# Design review: a minibinder for transcription factor GTE12-like

The target was transcription factor GTE12-like from Vigna unguiculata, possibly a single domain of it.

Target sequence: MSQKEWKKREKKRKVEDATRMDNCKRMQCWMMMKRLMVGRYAWVFKKNDLNKKIMSLRDIELKLKRLEYSKVDDFADDMRKVFSYPLGYPSKSEVHRIAREISQSFEFKWKTTKNKWILEKQNL

Starting binder, 86 residues: MSLKEEELQKKAKEMKEKAKEVEIGDDESPEEIAEKYIEVLDENSENPTEKTLGVFYMMDYLDENSDENDIDLSDYVTEELMKKLQ

Predicted structure:
Amino acid sequence: MSQKEWKKREKKRKVEDATRMDNCKRMQCWMMMKRLMVGRYAWVFKKNDLNKKIMSLRDIELKLKRLEYSKVDDFADDMRKVFSYPLGYPSKSEVHRIAREISQSFEFKWKTTKNKWILEKQNL
Amino acid sequence: MSLKEEELQKKAKEMKEKAKEVEIGDDESPEEIAEKYIEVLDENSENPTEKTLGVFYMMDYLDENSDENDIDLSDYVTEELMKKLQ
């Protein structure tokens, strides 16, 4: 194994370790989800509840309570699924505009939060 | 759901039910409320995962019994709980 391959594998392992779900990270994910569920734009995401084939914030809530996320990015992927439904509305609709703003805000928060977790693991 | 997961859920729901018995005054700060909830968690579990799930059910209770203007209270209490459980 080349030195370049070894460094790539070690970097990947460190990221995987830093982004494994634990109780502290689970609480942070909970807060991100609950702010949308009980916030001023909750009505946008309640539409997801009407179709069992569509991921809802309630589905994410249950998965968090059931410890069904082993990696933090699995939570983010479910959040993106939740956003994908209102993002399917016409681009000039209020539903779509709200979903875009919330999706963009979530992605910024998610990137920042993951970077914090990775830095915390490195500093131990 | 496995039996171990079922036991975790039962324990967390029990902590929520005991939290309902906690008297919270109108003048209490989020930190004071969180301290009361931490006592409930610590009296009923030494397992960090049970306590985490307990927080989720306690916050559900607070959200269900808050009007729209009290959503910030639930958030602040949860922030204090996260600090104290770390």

All structures and binding effects described here are computational predictions, not measurements.

## Helix 3 and its neighbors

The M1E/V55W/Y57D variant showed greatly reduced predicted binding relative to the starting design. On binder helix 3, W55 packed against target M27, which valine had only grazed, and D57 replaced tyrosine's packing on target K65 with a salt bridge. However, E1 gave up methionine's contact with target R66, and binder F56, D63 and I71 lost contacts with target L64, K34 and V38, respectively. The local gains may have come at the expense of the wider fit.

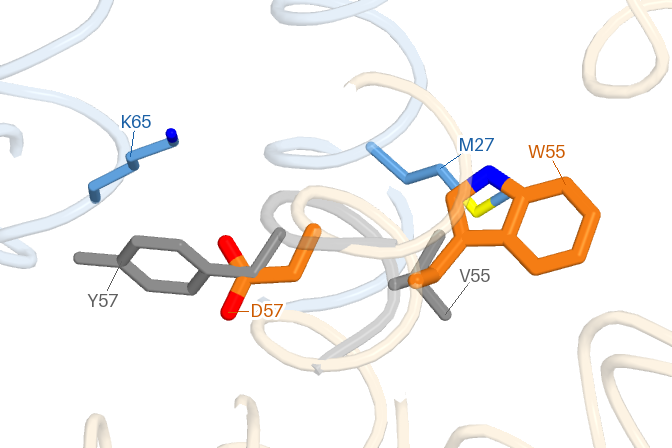
Binder Y57D and V55W near target M27 and K65, with old side chains in gray, new ones in orange and target residues in blue. Dashes in these pictures mark polar contacts in a single prediction; some don't hold up in repeat predictions, and the text doesn't count them.

D60Y/D75E/L85M/Q86I sharply weakened predicted binding, and the variant could not be placed reliably on the target. Binder D60 had formed salt bridges with target K34 and K65, despite lying near the acidic target E61. Tyrosine cannot supply that charge, a plausible cost, though the other three mutations may have contributed.

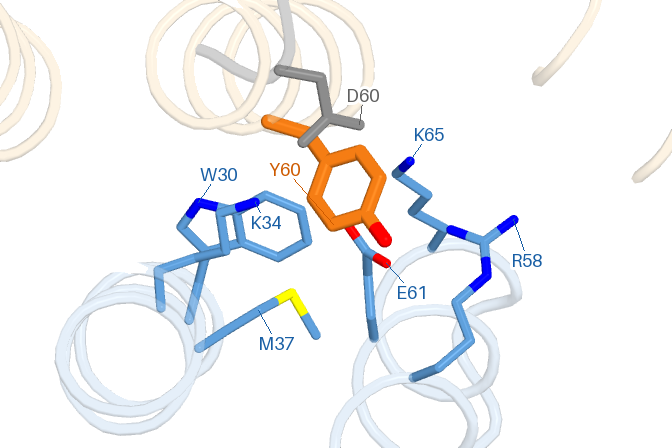
D60Y overlaid on the starting pose, near target K34, E61 and K65.

T52V/F56Q/D60N/I71Y also greatly weakened modelled binding to the target, leaving no dependable pose. Binder F56 had lain against target R26, M27, W30, L64 and K65, a broad surface that polar glutamine probably covers poorly. Position 60 again lost its charge, while the mutations at 52 and 71 altered residues that had touched target N23, M27 and V38.

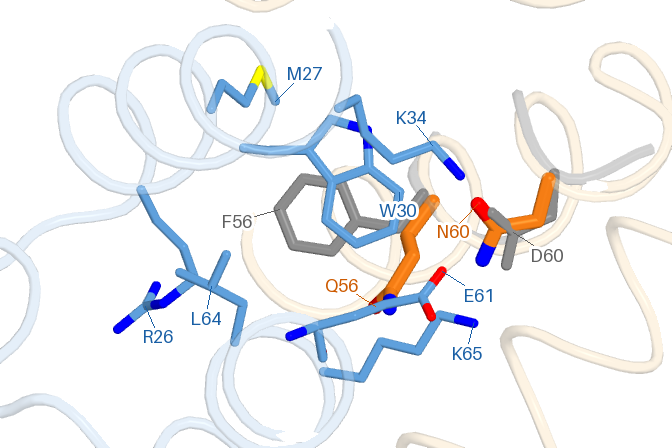
F56Q and D60N overlaid on the starting pose, near target M27, W30, K34 and K65.

With Q9A/M59Q/D75P/M82F, the binder was expected to bind much less strongly, and its position was uncertain. Alanine could not make binder Q9's hydrogen bond to the backbone of target K65. Proline removed the acid that paired with target R35 and may have distorted helix 4, while phenylalanine put a rigid ring where binder M82 had fitted against target M27 and Q28.

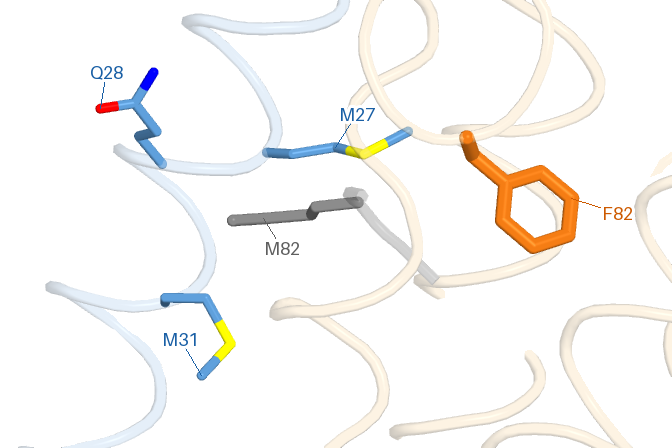
M82F overlaid on the starting pose, beside target M27, Q28 and M31.

As for E5H/D63M/L85G, predicted binding suffered heavily. Binder M63 exchanged a salt bridge to target K34 for packing on target W30, K34 and V38. Meanwhile, G85 kept little of leucine's contact with target M27, and binder I71 and D75 stopped packing on target V38 and M31. Helix 4 may therefore have sat less snugly.

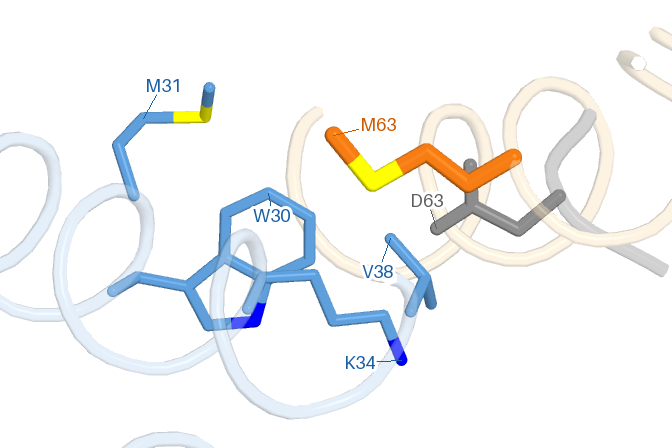
D63M among target W30, M31, K34 and V38.

## Helix 4 along target M31 to V38

In silico, D70F/S74A/D75E raised affinity, and this variant became the current lead. Binder positions 70 and 74 had made no consistent contact, but now F70 packed on target K34 and A74 on target W30 and M31. E75 kept the salt bridge to target R35, and binder I71 added contacts with target M31, K34 and R35. Nonpolar groups probably suited this patch, including the hydrocarbon stem of the lysine. These gains evidently offset the loss of binder E79's salt bridge to target R35 and binder L85's packing on target M27.

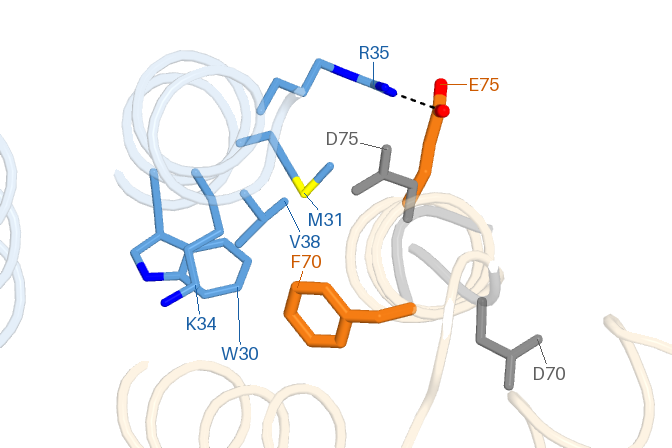
D70F and D75E beside target W30, M31, K34, R35 and V38.

The V55F/I71L/M82S variant showed lower predicted binding than the current lead. Binder F55 gained packing on target M27 and W30, but L71 retained only target V38 among isoleucine's partners, and the small S82 merely brushed target C24, M27 and Q28. Binder Y57 also stopped packing on target K65, and binder D60 lost its salt bridge to target K34. The new ring apparently could not compensate.

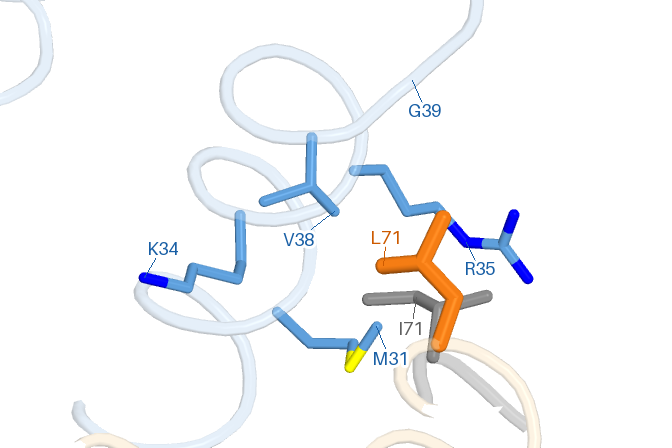
I71L near target M31, K34, R35 and V38.

## Flanking contacts on both helices

E5Y/T49F/D60F/M82L weakened computed binding severely and gave no trustworthy pose. Phenylalanine could provide neither binder T49's hydrogen bond to target N23 nor binder D60's pairing with the target lysines. Leucine also shortened the side chain that had reached target C24, M27 and Q28. The individual costs could not be separated.

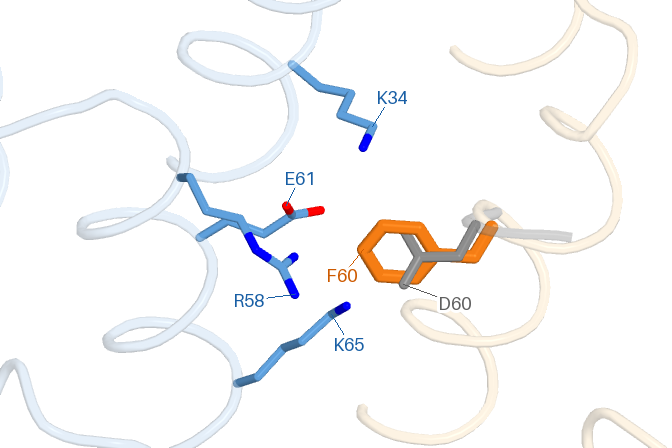
D60F overlaid on the current lead's pose, near target K34, R58, E61 and K65.

E5K/T52V/L53Y/I71R greatly weakened predicted binding to the target, again without a reliable placement. Arginine at binder position 71 introduced a positive charge where isoleucine had packed beside target K34 and R35, making repulsion plausible. The bulkier Y53 may also have fitted target K65 less well than leucine.

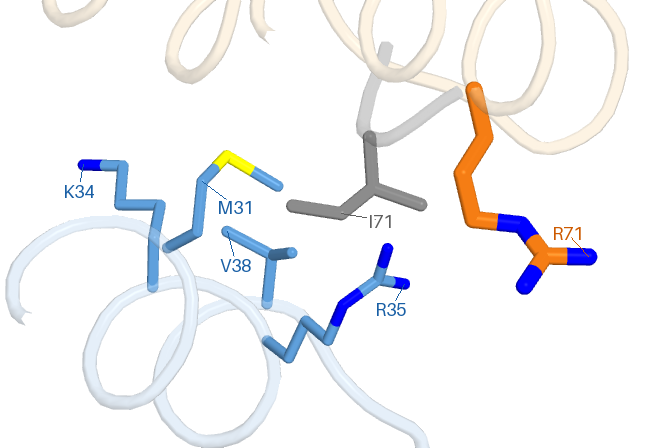
I71R overlaid on the current lead's pose, near target M31, K34, R35 and V38.

Once edited by P48N/F70D/E75D, the binder was predicted to bind far less strongly. Like the proline before it, N48 only skimmed target N23. The other mutations restored starting residues: D70 lost the packing on target K34, and the shorter D75 scarcely reached target R35. Binder I71 also lost target M31, K34 and R35, suggesting that its earlier gains depended on these neighbors.

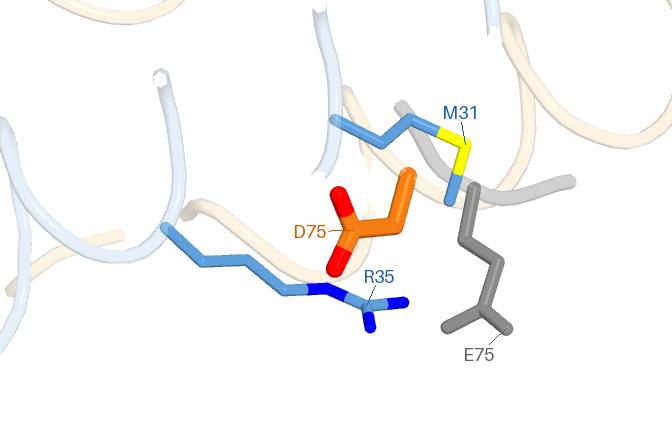
E75D beside target M31 and R35.

In the case of T52I/D63S/A74L/L85A, modelled binding fell steeply. Binder I52 kept target N23 but lost M27, L74 hardly touched target W30 and M31, and A85 lost target C24. Binder S63 gained a hydrogen bond to target K34, and binder E68 and D72 made new contacts, but the hydrogen bonds from binder Q9 and T49 disappeared. The larger side chains at 52 and 74 may have shifted the binder.

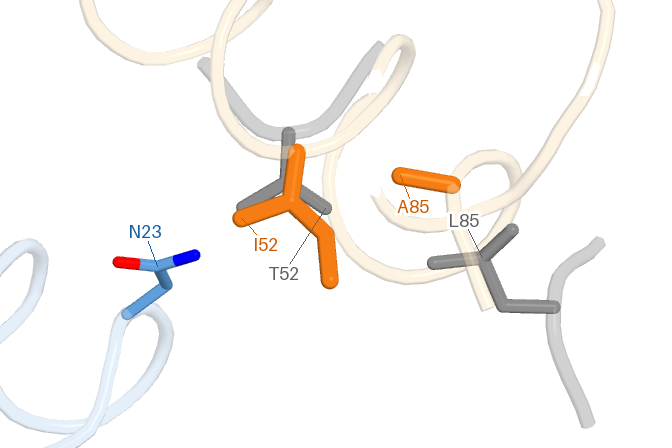
T52I and L85A near target N23, with the earlier binder overlaid on the variant's pose.

In silico, L8K/E75N/L81V left affinity about the same, and the current lead was retained. Binder N75 replaced the salt bridge to target R35 with a hydrogen bond, suggesting that a neutral polar partner could serve there. V81 still packed on target M27, and K8 lost only a marginal contact with target L67. Binder I71 lost target M31 and K34, while binder D63 and T78 gained packing on target K34 and W30, respectively.

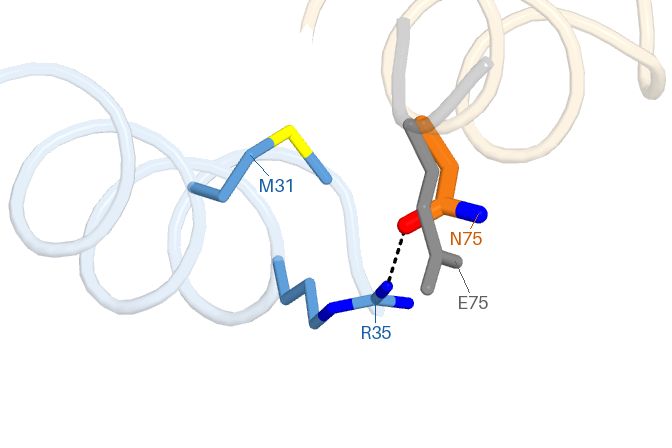
E75N beside target M31 and R35.

## Around target M27 and K65

The F56A/M59Q/L81R/M82I variant showed far weaker predicted binding, with no well-defined pose. Alanine removed the ring that spanned the target's M27, W30 and K65 surface. Binder M59 and L81, which had packed on target W30 and M27, became polar and charged, respectively. Losing so much nonpolar contact at once was a likely cause.

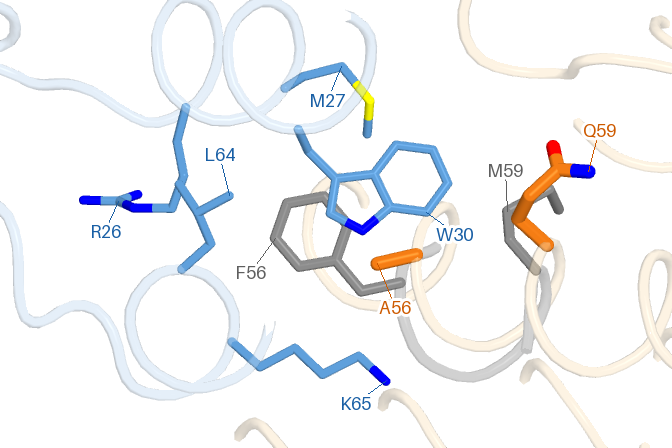
F56A and M59Q near target R26, M27, W30, L64 and K65.

E5Q/A74S/L81Y/L85M weakened predicted binding. Binder Q5 gained a hydrogen bond to the backbone of target R66, Y81 maintained packing on target M27, and M85 reached target N23 as well as C24. However, S74 lost alanine's contacts with target W30 and M31, and binder I71 and M82 lost some packing. As in the starting design, serine seemed a poor match for this nonpolar spot.

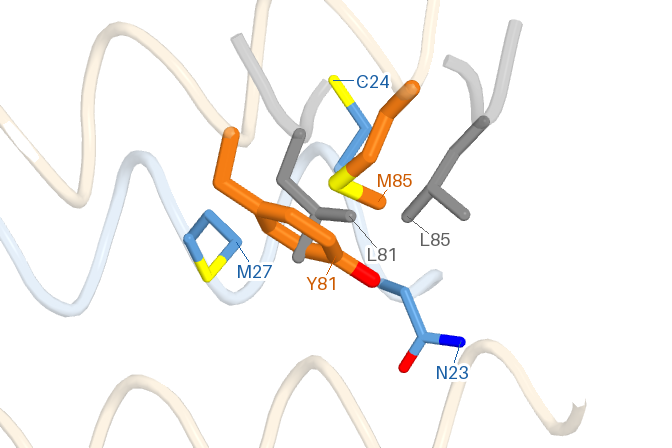
L85M and L81Y near target N23, C24 and M27.

L8Y/L53E/Q86E greatly weakened computed binding to the target, and the pose became uncertain. Binder L8 and Q86 had been peripheral, whereas L53 had packed on target K65. Although glutamate could in principle pair with lysine, this position may need nonpolar contact with its stem instead.

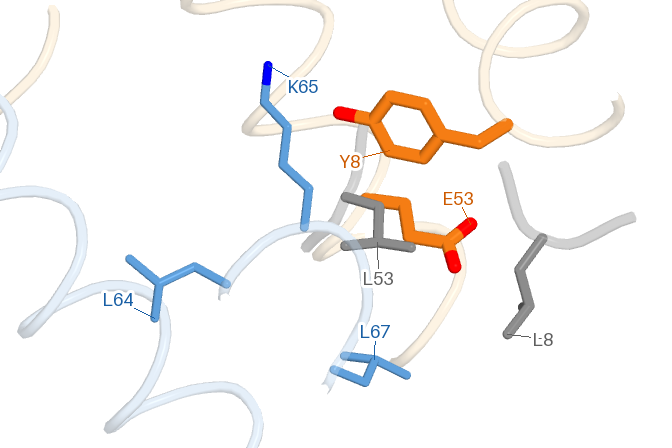
L53E and L8Y near target L64, K65 and L67.

With S45L/I71L/T78I/E80K, the binder was expected to bind more strongly, and this variant became the current lead. Binder I78 kept threonine's contacts with target M27 and M31 and added W30, plausibly because a fully nonpolar side chain suited that surface. L71 held target K34, R35 and V38 but not M31. Binder D60 lost its salt bridge to target K34, and binder L85 its packing on target C24. Positions 45 and 80 made no lasting contact before or after, so contacts could not explain any contribution from them. Since I71L had also appeared in a weaker variant, its own effect remained unresolved.

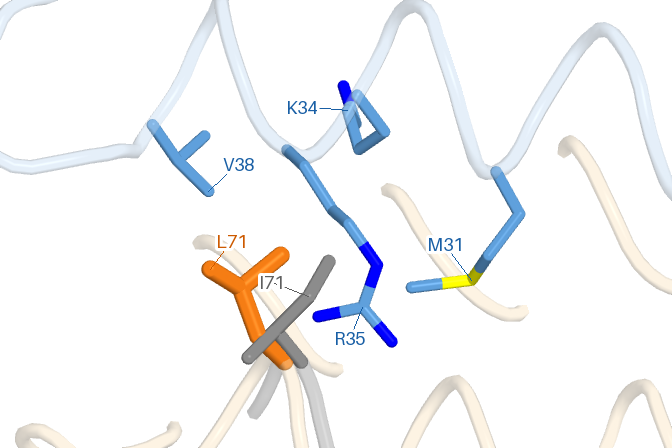
I71L beside target M31, K34, R35 and V38.

## What the target favors

The best design carried S45L/D70F/I71L/S74A/D75E/T78I/E80K. It was predicted to bind far better than the start, with a confidently modelled interface.

Final binder: MSLKEEELQKKAKEMKEKAKEVEIGDDESPEEIAEKYIEVLDENLENPTEKTLGVFYMMDYLDENSDENFLDLAEYVIEKLMKKLQ

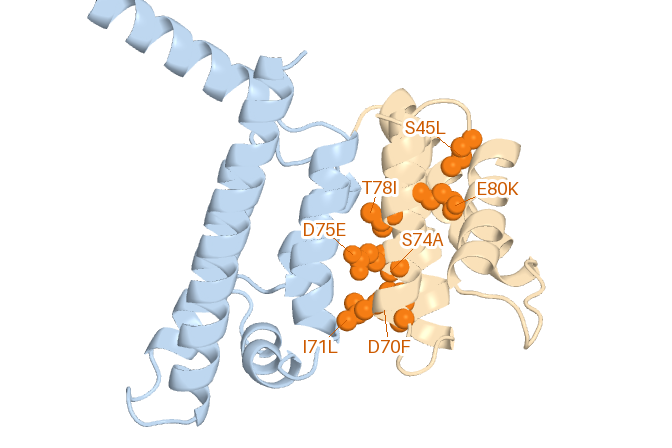
The final complex, with the target in pale blue, the binder in pale orange and side chains that differ from the start as orange spheres.

Mutations always came in groups, so preferences at single positions are inferences. On binder helix 3, the predictions favored aromatic F56 across target R26, M27, W30, L64 and K65, supported by M59 on target W30 and by L53 and Y57 on target K65. They also favored keeping T52 against target N23 and M27, the acids D60 and D63 facing target K65 and K34, and the hydrogen bonds from binder T49 to target N23 and from binder Q9 to the target K65 backbone.

On binder helix 4, the predictions favored a nonpolar face: F70 and leucine or isoleucine at 71 against target K34 to V38, a small A74 against target W30, I78 across target M27, W30 and M31, leucine or valine at 81, and flexible M82 over target C24, M27 and Q28. Position 75 suited a polar partner for target R35, either glutamate or asparagine.

The predictions argued against removing the ring at binder position 56 or the charge at 60, placing charges at 53, 71 or 81, and replacing M82. Extra bulk at 55 added local contacts, but appeared only in variants with weaker predicted binding.